A binder for this site on Proteasome assembly chaperone 2 faces a mixed surface: it must cover hydrophobic side chains spread across strands and loops while accommodating the charges and backbone groups among them.

Target sequence: MFVPCGESVPDLTNFTLLMPAVSVGNVGQLAIDLIISTLNMCKIGYFYTDCLVPMVGNNPYATEEENSNELSINTEVYSLPSKKLVVLQLRSIFIKYKSKSFCEKLLAWVESSGCARIIVLSSSHSYHRNDAQLRSTPFRYLLTPCLQKSVQNKIKSLNWLEMEKSRCIPEMSDSEFCIRIPGGGITKTLYDESCSKEIQMAVLLKFVSEGDNIPDAVSLVEYLNEWLQIIKPCNDGPMASALPWKIPSSWRLLFGSGLPPALF

Starting minibinder: EILENPRWQLDIRDDGTLSAYRRPEPNGPPNPNERGPQKGPEGKPMTREEFEALSPEEQRLLFELLWQVIQYLRERARQ

In silico complex, binder last:
Amino acid sequence: MFVPCGESVPDLTNFTLLMPAVSVGNVGQLAIDLIISTLNMCKIGYFYTDCLVPMVGNNPYATEEENSNELSINTEVYSLPSKKLVVLQLRSIFIKYKSKSFCEKLLAWVESSGCARIIVLSSSHSYHRNDAQLRSTPFRYLLTPCLQKSVQNKIKSLNWLEMEKSRCIPEMSDSEFCIRIPGGGITKTLYDESCSKEIQMAVLLKFVSEGDNIPDAVSLVEYLNEWLQIIKPCNDGPMASALPWKIPSSWRLLFGSGLPPALF
Amino acid sequence: EILENPRWQLDIRDDGTLSAYRRPEPNGPPNPNERGPQKGPEGKPMTREEFEALSPEEQRLLFELLWQVIQYLRERARQ
């Protein structure tokens, strides 16, 4: 599964793992690219797995001076030890019937590597929201019970809304409610497995429509930063309190040369 | 470029995605999977349905090529 860049497996004891859910709009994938680029994180390895469609591409963080010809693959791991942060990027979709197997192998790696917690950056279809969800911000969180014990006071101070439960069968009685995340990729599966294994996991999720989802990804990283404060606001520029984004070069390719000005 | 599988050719698209296709035999019929550019008009990655339509042998070869790319990248990082 994990294949290190160096000779030895890095020590990830007490690190926080960030990862996408491979969900609607690729919001988590875009968010992870933004985090890697903005924090100048260093690649530490790869996941070699038969659970995702294989993919090779160009370096999404290349500059004119650096690594313009370097290859990247669909499953890469980056770290920033000064912040106890590790990220997994997933750039391709799951093979039919392989997502549960991936979640099981991923959680085994989380346990063996010593990671303290997982934060999944996710999304769901906005057109499936109920009336309560429509009347509020398009952001939700979930915590596994074991993580809730340690972070509940911090989360309360952020005034975030917890993901609502909905009926499993709409025509049936009100006695059965569950969490539904349409278009959420592996979010539900990974959350349920983490609960079962008593693994500290959080979900940060935006309700989105497919389209230009870069603004959704920026917003999701801003919510993450309210909690983790891994990106310091700019105090030296004309845009006080703005986050000093370093835009991944791959985002220019998504729009050609016409990236939205609000992101610069 | 870095792959030495004689039956497969990898192309890197402008958007950074990879397309893979079976190299035609020198004297064989035209590649039946070729629909114009193998990279696709937009350089899109292979869909799950396209991947799952490949034979098991073709799927295995794509994973073997991915492994070769991983080992290539590891060697470059050590140099």

All structures and binding outcomes here are computed predictions, not measurements.

The 79-residue binder begins with helix 2 lying across target Y46, Y48, P54 and I73, helix 1 against target I93, I95 and K96, and strand 3 hydrogen-bonded to target V56. Each trial edits the parent, meaning the best design so far.

## Trial 1: Proline in a strand

What does L18P+L62I do in strand 3 and helix 2?

Result: Predicted binding is essentially unchanged, and the parent stays. Proline has no amide hydrogen, and position 18 loses its backbone hydrogen bonding and packing with target V56. The binder shifts, bringing L10 against target V56, I62 against target P54 and E52 against target I95, which may compensate.

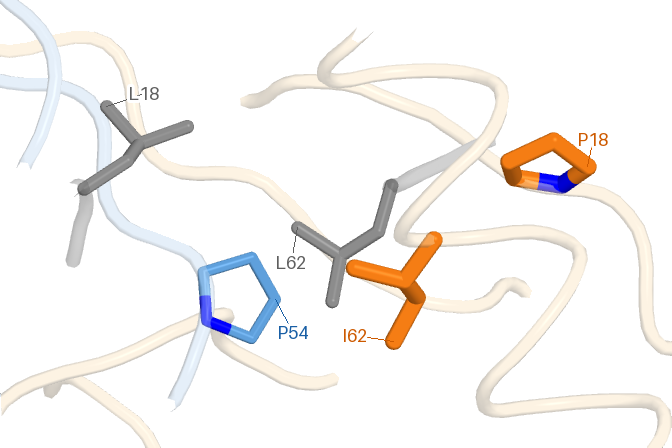
L18P+L62I near target P54, with the old binder overlaid on the new pose, old side chains gray, new ones orange and target residues blue. Dashes in these pictures mark polar contacts in a single prediction; the description keeps to bonds found in a majority of the models.

## Trial 2: Both helices

How does F51V+L66Q, with an edit in each helix, fare?

Result: Predicted affinity falls. In the parent, F51 touches target V53, P54 and I95, while L66 touches target Y48, P54 and I73. The variant cannot be placed reliably, so its contacts are unknown. A smaller side chain and a polar one plausibly cover this hydrophobic patch less well.

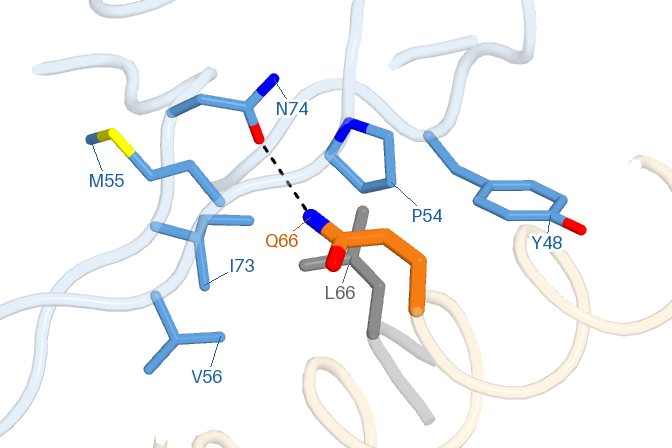
L66Q among target Y48, P54, V56 and I73.

## Trial 3: The long loop

What follows from N33D+P37F, at loop positions without stable target contacts?

Result: Predicted binding is improved, and this becomes the parent. The pose shifts, and both F37 and binder P45 now rest against target M55, while D33 finds no lasting partner. An aromatic ring suits methionine's nonpolar side chain, although the trial does not separate the two edits.

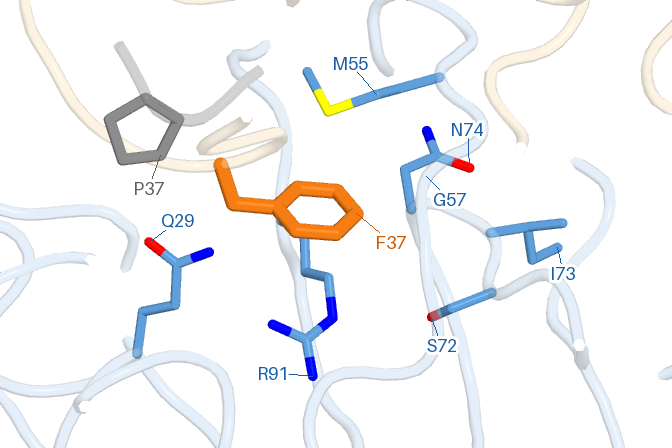
P37F near target M55, G57 and N74, with the old binder overlaid on the new pose.

## Trial 4: Redistributing bulk

Does F51L+I70W, smaller in helix 1 and larger in helix 2, help or hurt?

Result: It is expected to hurt greatly. The parent's I70 sits against target Y46, Y48 and I73, and its F51 against target V53, P54 and I95. No dependable pose emerges for the variant. Tryptophan may be too large here, and losing the ring at 51 may add to the cost.

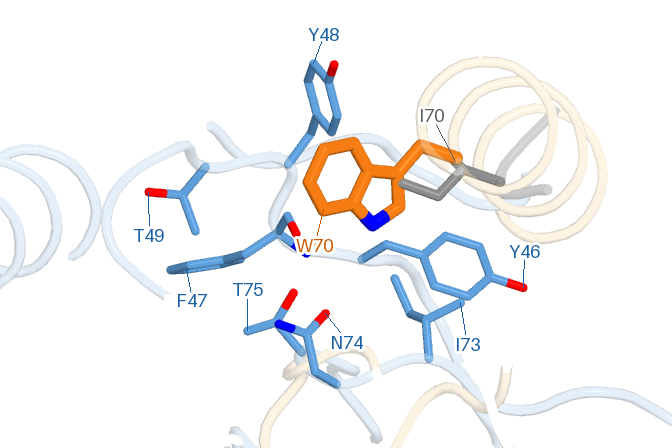
I70W near target Y46, Y48 and I73, with the variant overlaid on the earlier pose.

## Trial 5: A polar ring

What happens with P24A+F63H, in a loop and helix 2?

Result: Predicted affinity rises, and both edits are kept. H63 retains phenylalanine's packing against target D50 and P54 and its backbone hydrogen bond to target Y48. Position 24 still has no stable contact, but the binder shifts and G16 gains a backbone hydrogen bond to target N58. A polar ring may better suit the acidic target D50.

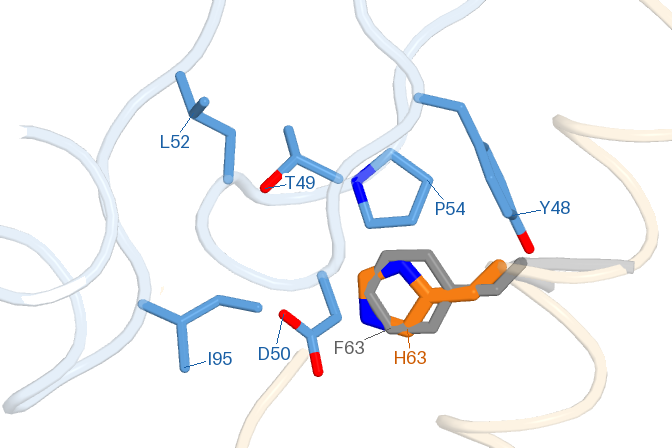
F63H beside target Y48, D50 and P54.

## Trial 6: Changing charges

How does D14H+L18K+E52R+Y72M, spanning a loop, strand 3 and both helices, compare?

Result: It is a far poorer predicted binder. H14 loses the backbone hydrogen bond to target N69, and K18 loses leucine's packing against target G57 and L71. R52 still touches target K96 but trades a hydrogen bond to its backbone for like charges close together, which probably repel. Position 72 only grazes target L71, before and after.

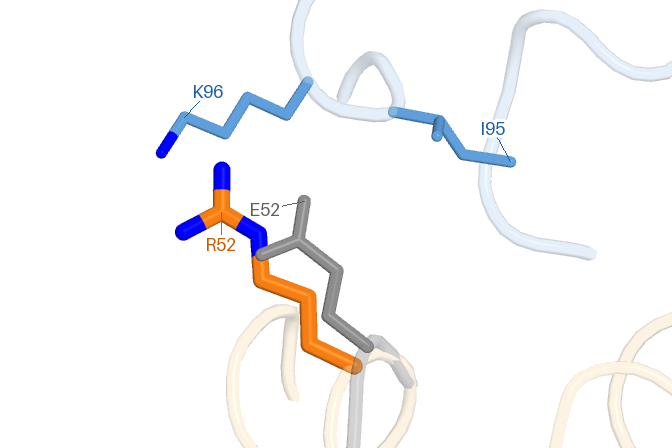
E52R beside target I95 and K96.

## Trial 7: Two leucines

What is the effect of L10H+L62V, in strand 2 and helix 2?

Result: Predicted binding is sharply reduced. H10 gives up leucine's packing against target V56, while V62 still reaches target P54. The binder shifts, gaining some helix contacts but losing those of D14 with target N69, L18 with target L71 and F51 with target V53. Poorer seating of the strands may be responsible.

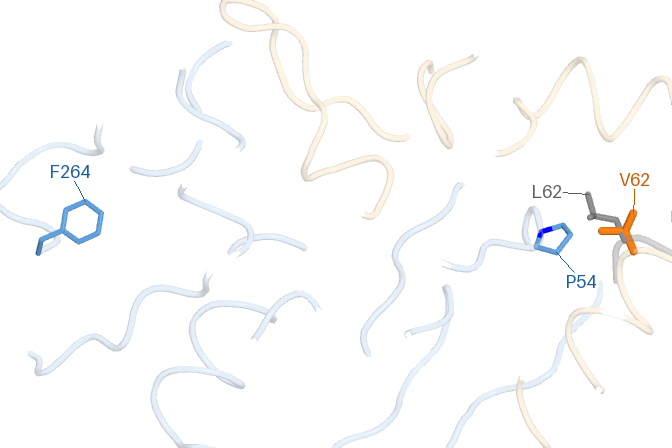
L62V with target P54 and F264.

## Trial 8: Threonine and glycine

Does S19T+Q38G, in strand 3 and the long loop, make a difference?

Result: The pair is expected to reduce affinity. Neither original residue holds a stable contact, and afterward G38 merely brushes target V56. Binder G16 loses its hydrogen bond to target N58 while L66 gains packing against target Y48, so the cause may be indirect.

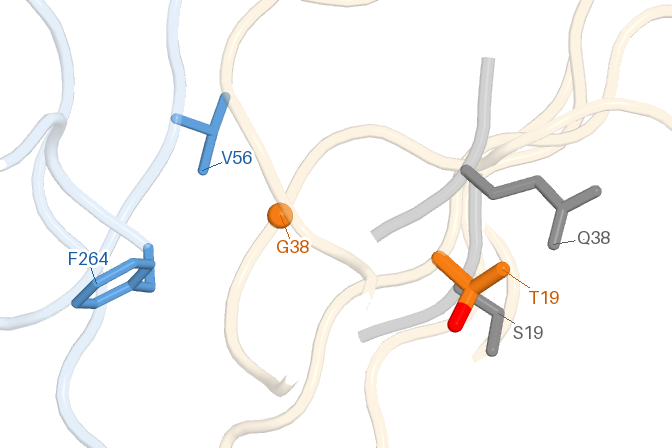
S19T+Q38G with target V56 and F264, the old binder overlaid on the new pose.

## Trial 9: Loop charge and helix branching

What comes of N31E+Q38G+K39S+L73I, in the long loop and helix 2?

Result: This is a better predicted binder and becomes the parent. E31 has no stable contact, G38 brushes target V56, and S39 drops lysine's faint contacts with target N58 and F264. Binder I73 keeps leucine's packing against target L71 but not target Y46. These contacts do not explain the gain.

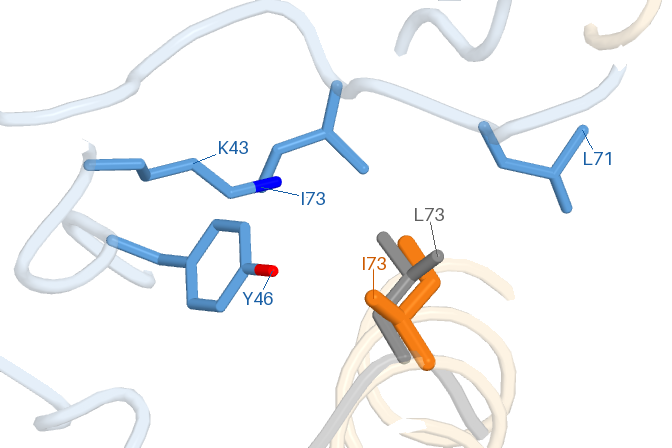
Binder L73I near target K43, Y46, L71 and I73.

## Trial 10: Arginine to glutamine

How does the design respond to A20L+R48Q, in strand 3 and helix 1?

Result: Predicted affinity holds about level, and neither edit is kept. Position 20 remains without a stable partner. Like arginine, Q48 lies against target I93 and hydrogen-bonds to the backbone of target F94, suggesting that reach and a hydrogen-bond donor matter more here than charge.

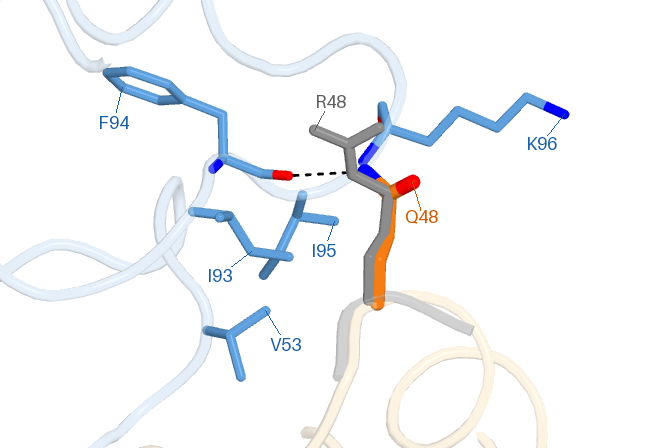
R48Q beside target I93, F94 and K96.

## Trial 11: Loops and a helix position

What does D15G+F37W+M46R+I73S do in the loops and helix 2?

Result: Predicted binding is reduced. W37 keeps contact with target M55 and V56 but loses target P54, and S73 gives up target L71, only grazing target Y46. R46, like methionine, hardly reaches target V53. G15 gains a backbone hydrogen bond to target N69, but the lost hydrophobic packing may outweigh it.

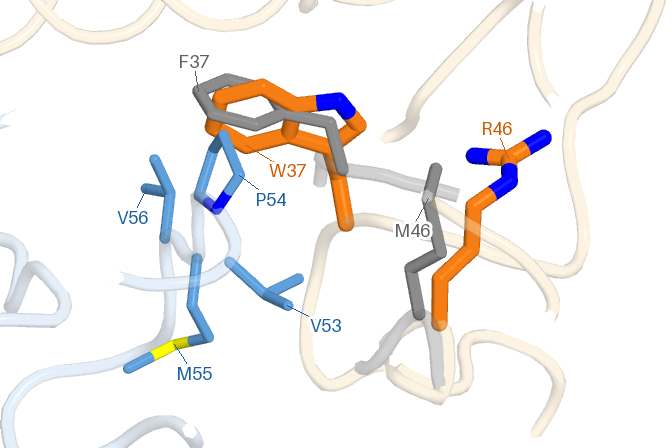
F37W+M46R near target V53, P54, M55 and V56.

## Trial 12: Restoring loop residues

What if D33N+S39K returns two loop positions to their starting residues?

Result: Predicted affinity falls steeply. Position 33 has no stable contact either way, and K39 only skims target V56 and G57. Elsewhere, binder I12, G16 and L62 lose their contacts with target L71, N58 and P54, respectively. Both edits make the loop more positive, which may alter its shape or electrostatics.

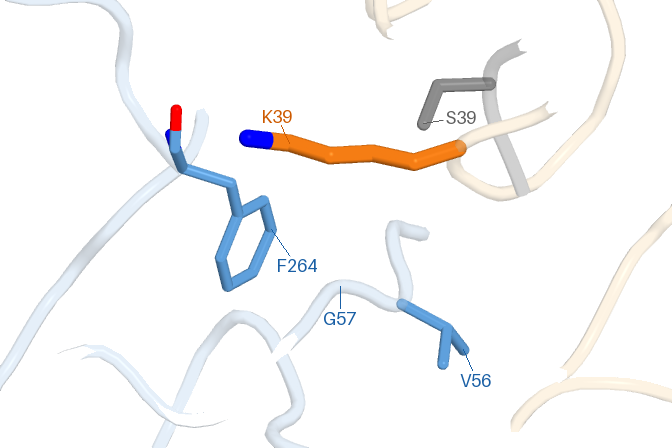
S39K near target V56, G57 and F264.

## Trial 13: Aromatics on helix 2

Which way does W67Y+V69F move the prediction?

Result: It is expected to reduce affinity greatly. Y67 keeps tryptophan's contact with target Y48 but loses target V3. F69 extends beyond valine's partner, target V56, to target L71 and I73, while binder Y72 loses target L71 and G16 loses target N58. The added bulk may displace other parts of the interface.

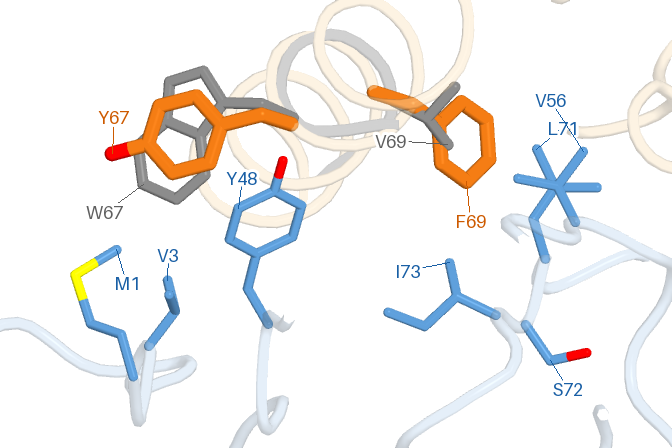
W67Y+V69F among target V3, Y48, V56, L71 and I73.

## Trial 14: Smaller side chains

How does D14S+F51L, in a loop and helix 1, perform?

Result: It is a poorer predicted binder. S14 keeps the backbone hydrogen bond to target N69, and L51 still meets target V53, P54 and I95, so the contacts offer no clear explanation. Leucine may fill the patch less fully, or the lost negative charge may matter.

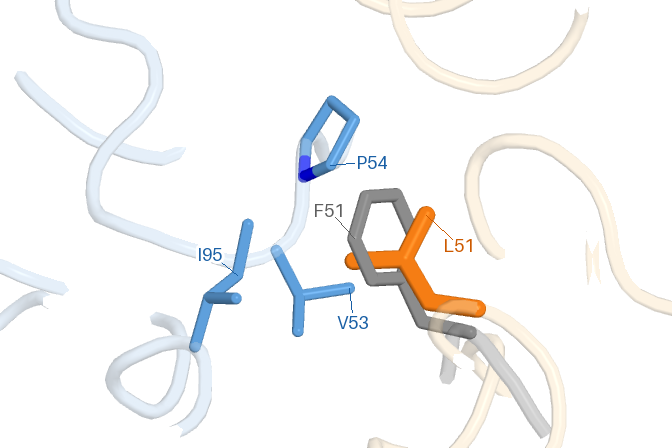
F51L against target V53, P54 and I95.

## Trial 15: Rearranging rings

What follows from F37W+L62F+L66F+Y72I, in the long loop and helix 2?

Result: Predicted binding is greatly reduced. F66 adds target Y48 and V56 to leucine's contacts, and F62 stays on target P54. However, W37 loses target P54 and M55, I72 loses target L71, and several strand contacts disappear. Larger rings on the helix may keep the rest of the binder from settling.

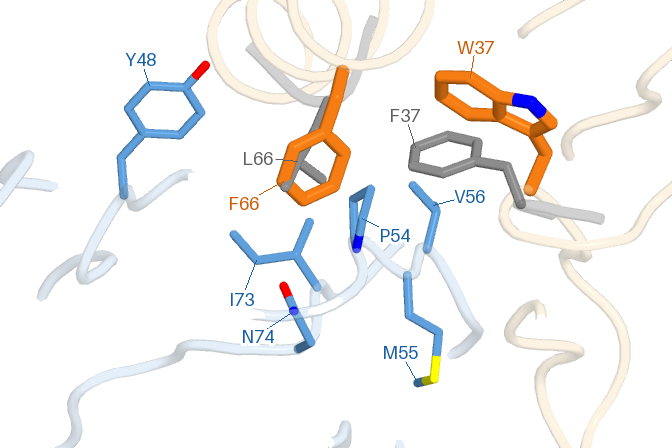
F37W+L66F near target Y48, P54, M55, V56 and I73.

## Trial 16: Leucine and tyrosine

What does T47L+L66Y do, just before helix 1 and within helix 2?

Result: The pair is expected to hurt badly. Y66 keeps leucine's partners and adds others, including hydrogen bonds to target N74 and T75. Yet H63 loses its bond to target Y48, L18 leaves target V56 and L71, and position 47 no longer grazes target I93. Accommodating tyrosine may cost more than its new bonds repay.

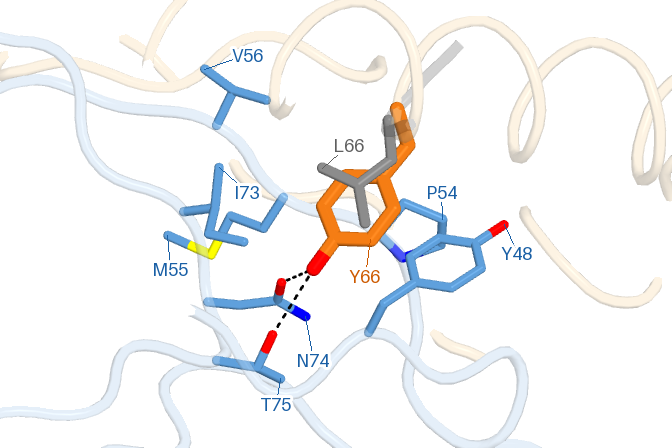
L66Y among target Y48, P54, I73, N74 and T75.

## Trial 17: Helix neighbors

How does L62R+H63S, at adjacent positions of helix 2, compare?

Result: Predicted affinity falls, and the parent stays. R62 still lies against target P54. S63 preserves the backbone hydrogen bond to target Y48 but loses histidine's packing against target D50 and P54, probably because serine is too short.

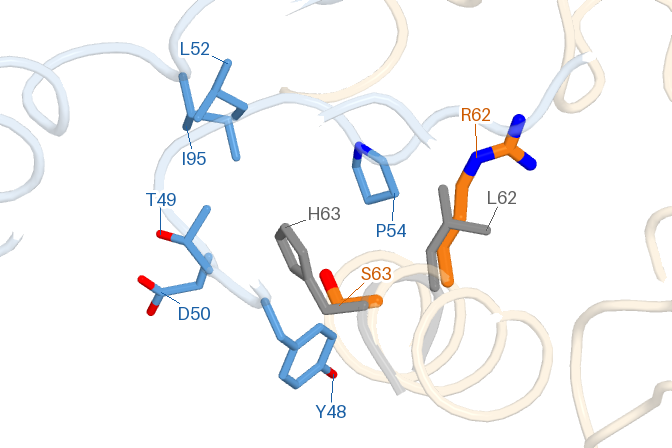
L62R+H63S beside target Y48, D50 and P54.

## What this target wants

The best design comes from trial 9 and carries P24A+N31E+N33D+P37F+Q38G+K39S+F63H+L73I. It is a far better predicted binder than the start, and its interface is modelled with confidence.

Final sequence: EILENPRWQLDIRDDGTLSAYRRAEPNGPPEPDERGFGSGPEGKPMTREEFEALSPEEQRLLHELLWQVIQYIRERARQ

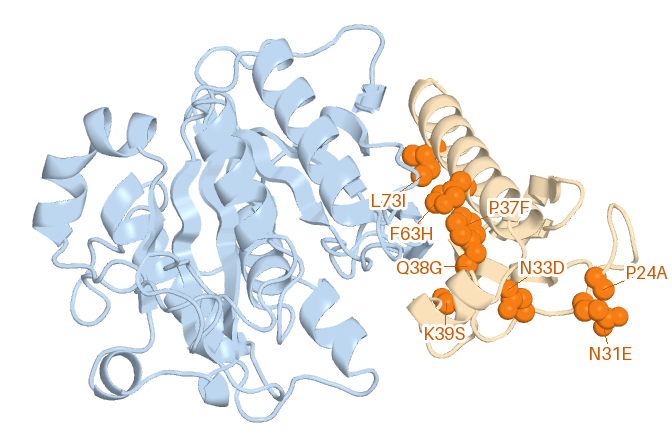
The final complex, with the target pale blue, the binder pale orange and side chains that differ from the start as orange spheres.

Because edits always come in groups, preferences at single positions are inferences. The predictions favor moderately sized aliphatic side chains in the middle of helix 2: L66 on target P54 and I73, V69 on target V56, and I70 on target Y46, Y48 and I73. Around them they favor rings, with F37 on target M55, F51 on target V53, P54 and I95, W67 on target V3 and Y48, and the polar H63 beside target D50.

Hydrophobic binder I12, L18, Y72 and I73 cover target L71. Hydrogen bonds complete the interface, from the backbones of D14 and G16 to target N69 and N58, and from R48, E52 and R74 to the backbones of target F94, K96 and P4. Glutamine also appears to serve at 48, and the favored long loop is more acidic than at the start.

The predictions argue against enlarging binder positions 66, 69 or 70, shrinking F51, putting tryptophan at 37, making hydrophobic contact residues polar, or adding positive charge in the long loop or beside target K96. Extra contacts at one position are not expected to help when they come at the expense of the surrounding fit.